The site on this 50S ribosomal protein L7ae-like protein from Alkalibaculum sporogenes posed a problem of mixed chemistry. Serines, threonines, amides and acidic side chains lay among small patches of hydrocarbon, so a binder had to cover the nonpolar surface without stranding polar groups away from water. Every structure and binding effect described here came from computation, with none measured.

The target sequence was: MLSMEKDKFLKFLGLCKKSGKLISGDYSVEKSIFNNRTKLLIIAEDSSADKVQKYTQLSSSYNIELITCLSKEELGCAIGRNVCAIIGITDINQKNKLLSLYQ

The starting design, a helical minibinder of 90 residues, was: QSRRERLAELVRELAERTGSPREARMAVNNVRTLYRYIRREYARRGRADELSEPVAARAIREHARAAGNPMLQRGPVDDEFLLRVIRALQ

Structure prediction before any mutation:
């Protein structure tokens, strides 16, 4: 059931990347958070303890919604990388679309 | 009733308490993220049967305290509500 929403979610992540509204990787996402550009955080389900602690804290401190879904491999593949643990979305409309697919 | 529907009801309830749907979503999603991590760690260590709702709630609070997560330390999620969210995530 959620498999069909998973495919739509992954496809839309690819579109977010192509539009220049997707930031990936620890350093870049952190910088985007500090510059108040990140509107949504996506963390892979298999992320390390340190990343889970870090991004839940940053989500809370900066009032940025955080969702957990998919594997590092799945997220990476969707955006043209081998693996990716952390993604930031910088566009409100794309955030809202991803949240609707995340449910 | 599906997990999604149960979580949506809890978000609506918390939103009514706080007047902030955004804060309610953020709080529940933070619990969801921490719970998934904690469940994975217990399973990886062969201790899945030890992760009762109260044990999970305590682990979530400990992680929030260690990380300095104000939403889960001083936010609107009291212990009873936290247990209800964990139950819905089962």
């Amino acid at each position: 059931m959620l498999s069909m929403e998973k495919d739509k979610f992954l496809k839309f992540l690819g579109l977010c990347k192509k539009s220049g509204k997707l930031i990936s990787g620890d350093y870049s996402v952190e910088k985007s958070i500090f510059n108040n550009r990140t509107k949504l955080l996506i963390i892979a389900e298999d992320s390390s303890a340190d990343k889970v602690q870090k991004y839940t804290q940053l989500s809370s401190s900066y009032n940025i919604e955080l969702i957990t879904c998919l594997s590092k491999e799945e997220l990476g593949c969707a955006i043209g990388r081998n693996v990716c643990a952390i993604i930031g979305i910088t566009d409100i409309n794309q955030k809202n679309k991803l949240l609707s697919l995340y449910q | 009733q599906s997990r999604r529907e149960r979580l949506a009801e809890l978000v609506r309830e918390l939103a009514e308490r706080t007047g902030s749907p955004r804060e309610a979503r953020m709080a529940v999603n933070n619990v969801r993220t921490l719970y998934r991590y904690i469940r994975r760690e217990y399973a990886r260590r062969g201790r899945a049967d030890e992760l009762s709702e109260p044990v999970a709630a305590r682990a979530i609070r400990e992680h929030a305290r260690a990380a300095g997560n104000p939403m889960l330390q001083r936010g609107p999620v009291d212990d009873e509500f936290l247990l209800r969210v964990i139950r819905a995530l089962q």

The binder's second helix lay across a target helix bearing V52, Q53, T56 and S59 and the strand bearing L66 and T68. Its third and fourth helices, with the loop between them, met the target from Q53 to S60. Each mutant was built on the current lead and compared with it, and every edit below names a binder residue.

The first mutant combined P21E and M26N, and was expected to bind about as well as the starting design. Position 21 made no lasting contact with the target as either residue. M26 had rested against the target's N63, I64 and E65, whereas the shorter, polar N26 hydrogen-bonded to the side chain and backbone of target S59. Packing traded for hydrogen bonds may have evened out, though the paired edits left that uncertain. Neither was kept.

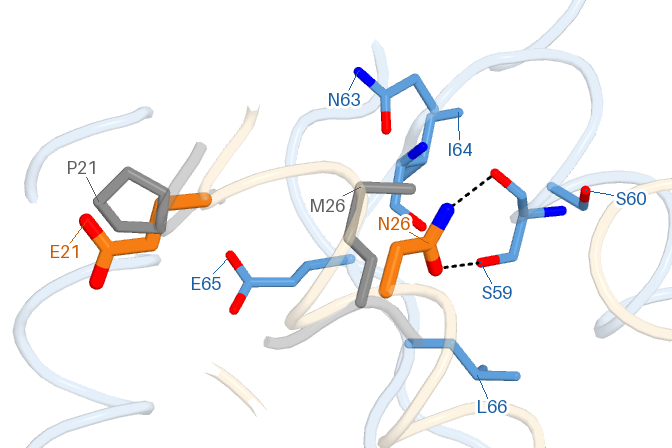
M26N and P21E are shown with target S59, S60 and N63 to L66, with old side chains gray, new ones orange and target residues blue. Each close-up shows one of several predicted models, with close polar atoms joined by dashes; a bond that most other predictions lack is treated as absent in the text.

T33A with R36V, both in the second helix, gave what was expected to be a much stronger binder. T33 had touched target T56 and L66 and hydrogen-bonded to T68, while A33 only grazed that surface. R36 gave up a salt bridge with target E45, and V36 settled against E45 and T68. An exposed salt bridge can be worth little because water competes for both charges, and a compact nonpolar contact may have served better. The credit belonged to the pair, which became the current lead.

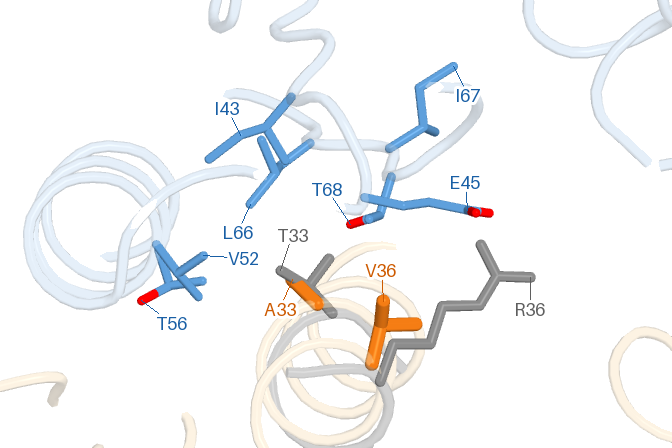
T33A and R36V are shown with target E45, V52, T56, L66 and T68.

M71L, in the fourth helix, was expected to make a stronger binder and was carried forward. Leucine, like methionine, lay against target S60 and hydrogen-bonded to it through the backbone, so the local contacts did not explain the gain. Elsewhere, binder L34, H63 and N69 gained packing against target V52, Q53 and Q57, respectively, which hinted at slightly different seating.

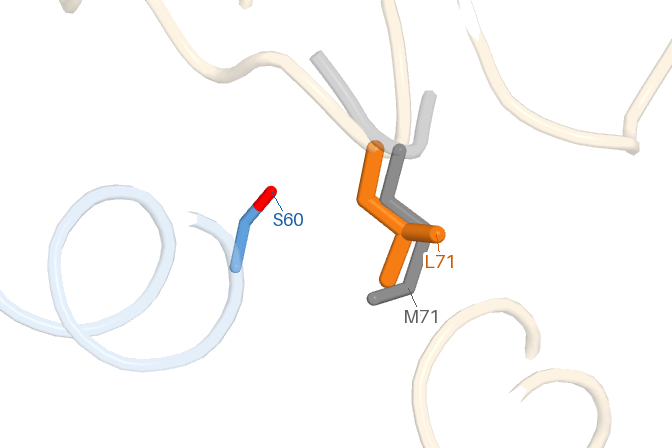
M71L is shown beside target S60.

A weaker binder was expected from H63F, in the third helix. The histidine had both touched and hydrogen-bonded to target Q53. Phenylalanine lost that bond and spread across target A49, V52 and Q53, while binder L34 shifted from V52 to T56. The larger, rigid ring may have crowded its neighbor, and the edit was dropped.

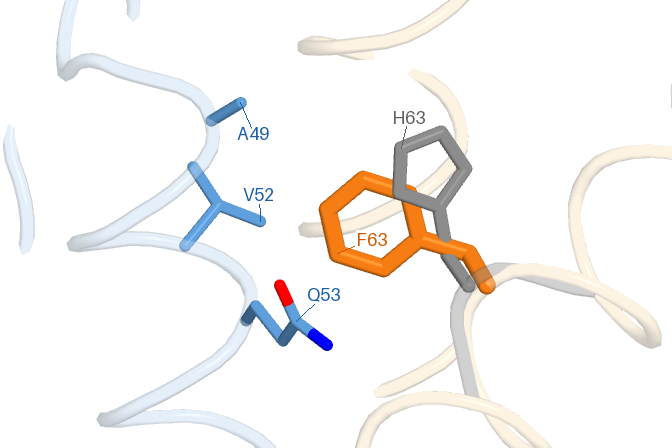
H63F is shown with target A49, V52 and Q53.

The Y37H mutant was expected to be neither a stronger nor a weaker binder. Histidine in this second-helix position kept the tyrosine's contacts with target A49 and V52 but no longer reached S48. A smaller ring apparently covered the patch well enough, and Y37 stayed.

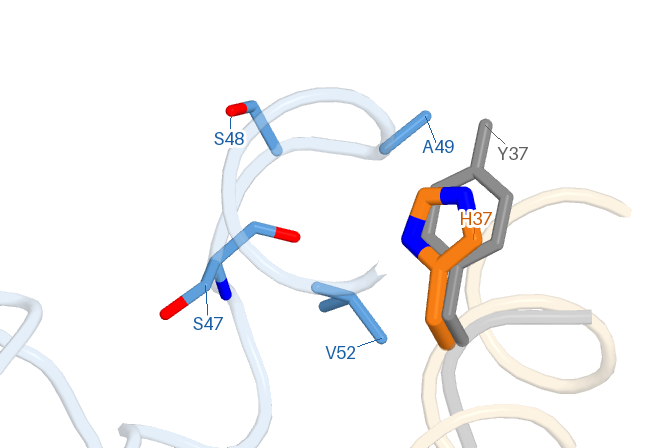
Y37H is shown with target S47, S48, A49 and V52.

With V36S, the design was expected to be a much weaker binder. Valine had fitted against target E45 and T68, and serine scarcely reached either. This single edit suggested that nonpolar bulk at position 36 mattered, even beside charged and polar partners, since glutamate and threonine also offer carbon surface. Valine was retained.

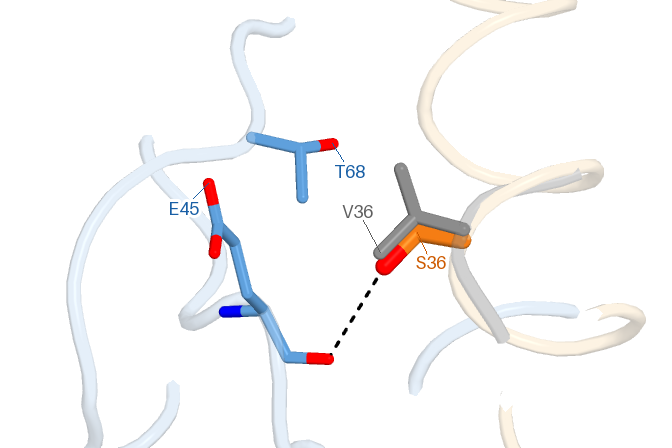
V36S is shown with target E45 and T68.

R40I, a turn farther along the helix, was expected to yield a weaker binder. Arginine had lain against target D46, whereas isoleucine touched E45 instead, and binder A33 came closer to target T68. A long, positive side chain probably suited this acidic loop better than a short hydrocarbon did. The current lead kept R40.

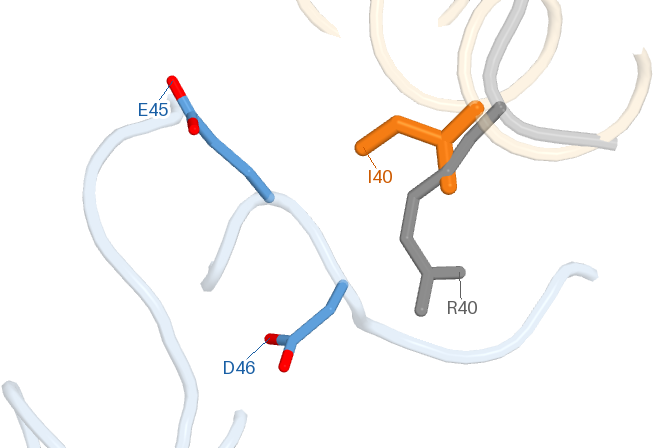
R40I is shown with target E45 and D46.

Pairing N30Q with A33T left the expected binding essentially unchanged. Q30 preserved the hydrogen bond to target S59 but lost contact with T56, while the restored T33 pressed against target L66 and T68. Binder M26, L34 and Y37 each lost some packing. Threonine was thus tolerated at position 33, at least alongside Q30, which pointed tentatively to V36 as the main source of the earlier gain. Neither edit was adopted.

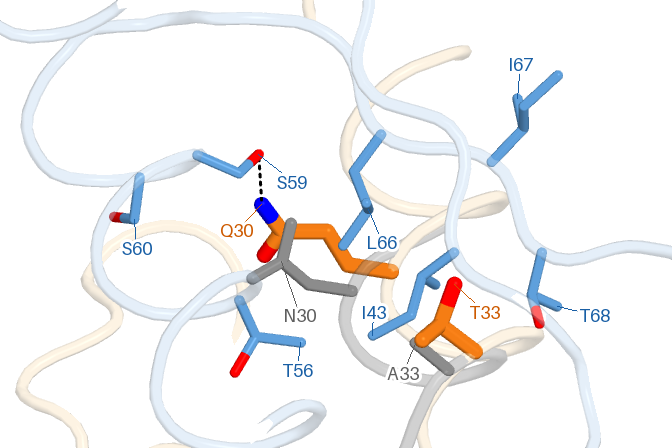
N30Q and A33T are shown with target T56, S59, S60, L66 and T68.

For N30H, the expectation was a binder on a par with the current lead. Histidine kept the asparagine's hydrogen bond to target S59 and its contact with T56, and also reached S60 and L66. However, binder L34 and Y37 slipped off target V52, and binder M26 off target I64, perhaps cancelling the benefit. N30 remained.

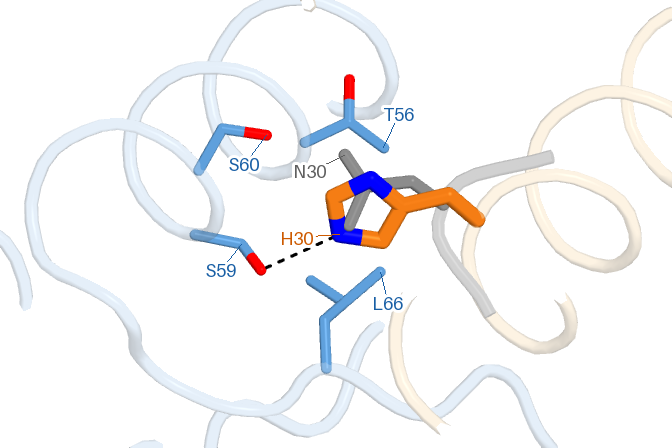
N30H is shown with target T56, S59, S60 and L66.

R25A together with M26W was expected to produce a far weaker binder. R25 had formed a salt bridge with target E65, and M26 had lain along the target loop from N63 to E65. The mutant could not be placed reliably on the target, so its new contacts were unknown. The lost charge, the bulky indole or both could have been responsible, and both edits were discarded.

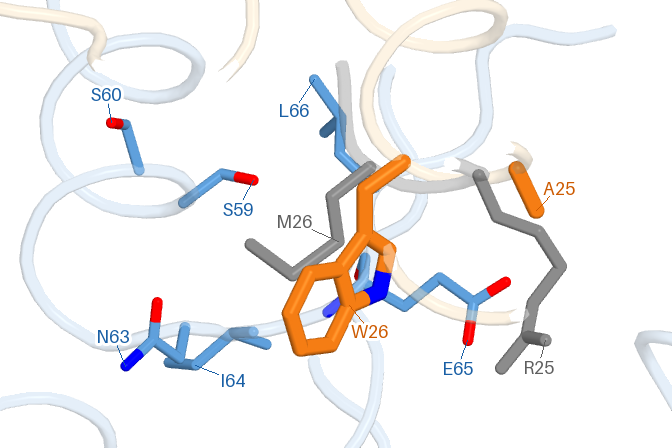
R25A and M26W are shown with target S59, S60 and N63 to L66.

The mutant carrying M26E and P70A was expected to be a much weaker binder as well. E26 touched only target N63, and A70, at the start of the fourth helix, lost the proline's contact with target S60. Binder N29 gained a hydrogen bond to target E65, but binder N30 and N69 lost theirs to target S59 and S60. Repulsion between E26 and target E65 was one plausible cause, and loss of the rigid proline another. The pair was set aside.

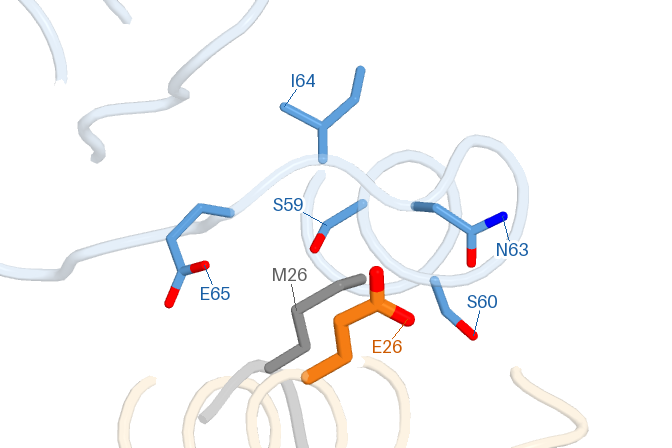
M26E is shown with target S59, S60, N63, I64 and E65.

A33E alone was expected to make a far weaker binder. Alanine had sat just within reach of target V52, T56, L66 and T68, and with glutamate no dependable bound arrangement emerged. A space that accepted alanine or threonine was probably too tight and too sheltered from water for a longer, charged side chain. A33 stayed.

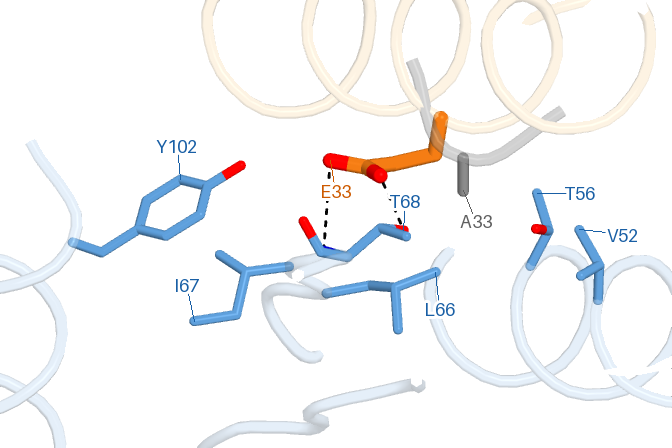
A33E is shown with target V52, T56, L66, T68 and Y102.

M26N, now made by itself, was expected to give a stronger binder and entered the current lead. The methionine's packing along the target loop gave way to a hydrogen bond with target N63, a reasonable match for a small neutral amide. In the first mutant, N26 had bonded to target S59 instead, with no net gain. That design also carried P21E and lacked the edits at 33, 36 and 71, so the value of N26 apparently depended on its surroundings.

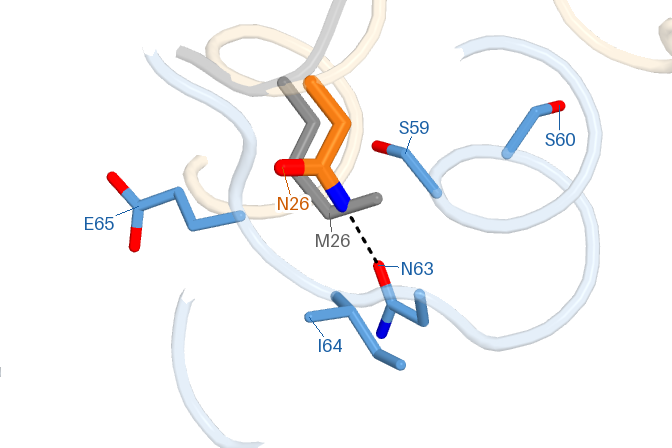
M26N is shown with target S59, S60, N63, I64 and E65.

A stronger binder was expected from H63M, which was also carried forward. Methionine lay against target A49 and Q53 and hydrogen-bonded to Q53 through its backbone, although binder A67 lost contact with target Q57. The histidine's side-chain hydrogen bond therefore seemed dispensable. Phenylalanine had also reached A49 yet fared worse, suggesting that a slim, flexible chain fitted here better than a bulky ring.

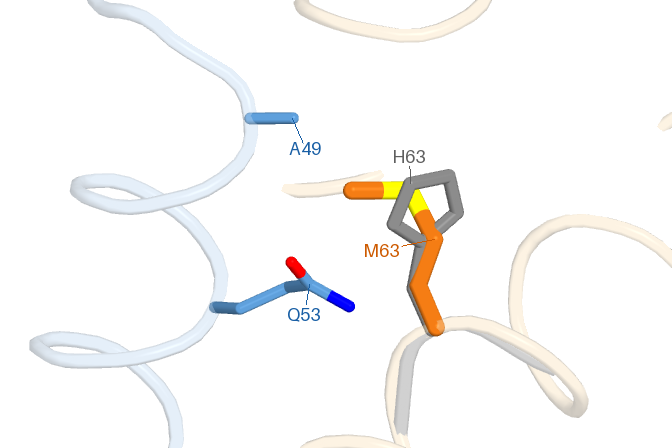
H63M is shown with target A49 and Q53.

E23G, near the start of the second helix, made no appreciable difference to expected binding. Both residues only brushed target N63, as befitted a position at the edge of the interface. Binder L71 lost its backbone hydrogen bond to target S60 without an evident penalty, and the edit was not kept.

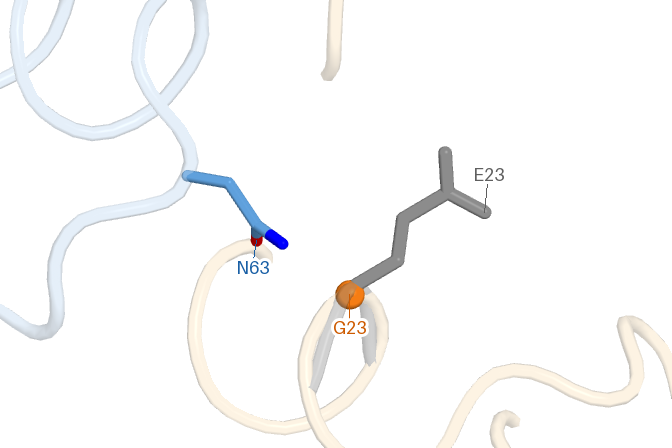
E23G is shown beside target N63.

The A67S mutant was expected to be a binder of much the same strength. Serine in this third-helix position maintained the alanine's contact with target Q53 and extended it to Q57. Its hydroxyl formed no hydrogen bond with the target, which may be why it added nothing. A67 was retained.

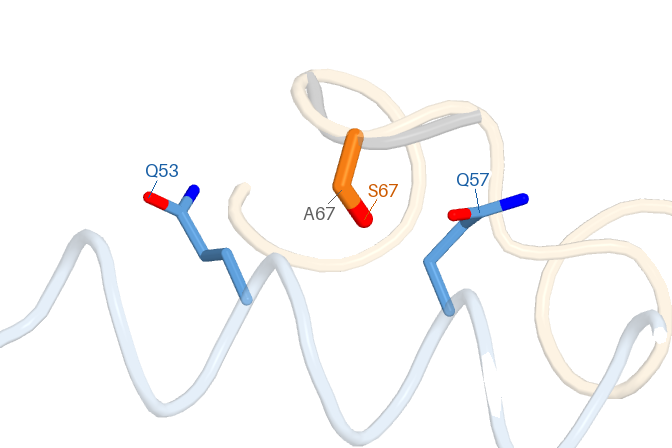
A67S is shown with target Q53 and Q57.

The best design overall carried M26N, T33A, R36V, H63M and M71L. It had a confidently modelled interface and was expected to be a much stronger binder than the starting design.

Its sequence was: QSRRERLAELVRELAERTGSPREARNAVNNVRALYVYIRREYARRGRADELSEPVAARAIREMARAAGNPLLQRGPVDDEFLLRVIRALQ

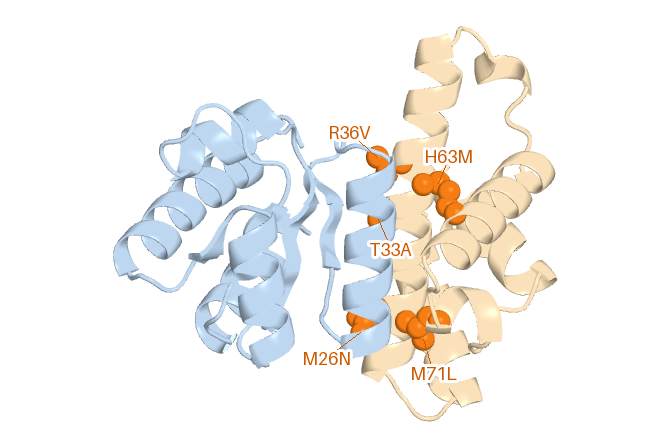
The final complex is shown with the target pale blue, the binder pale orange and the side chains that differ from the start as orange spheres.

Taken together, the predictions favored compact side chains where the binder's second helix crossed the target strand: valine at 36 against target E45 and T68, and a small uncharged residue at 33. The target's A49, V52 and Q53 were best covered by a ring at binder position 37 and a flexible methionine at 63. Around the target's polar loops and helix end, the predictions favored asparagine at 26 facing N63, a hydrogen-bonding residue at 30 facing S59, leucine at 71 beside S60, and arginine at 40 beside D46. Binder R25 and P70 also seemed worth keeping, though neither was tested alone.

The predictions disfavored glutamate at 33, serine at 36, isoleucine at 40 and phenylalanine at 63. Tryptophan and glutamate at 26 were suspect too, but appeared only in paired edits. Added contacts did not reliably improve predicted binding, and the fit of each side chain appeared to count for more than how much of the target it touched.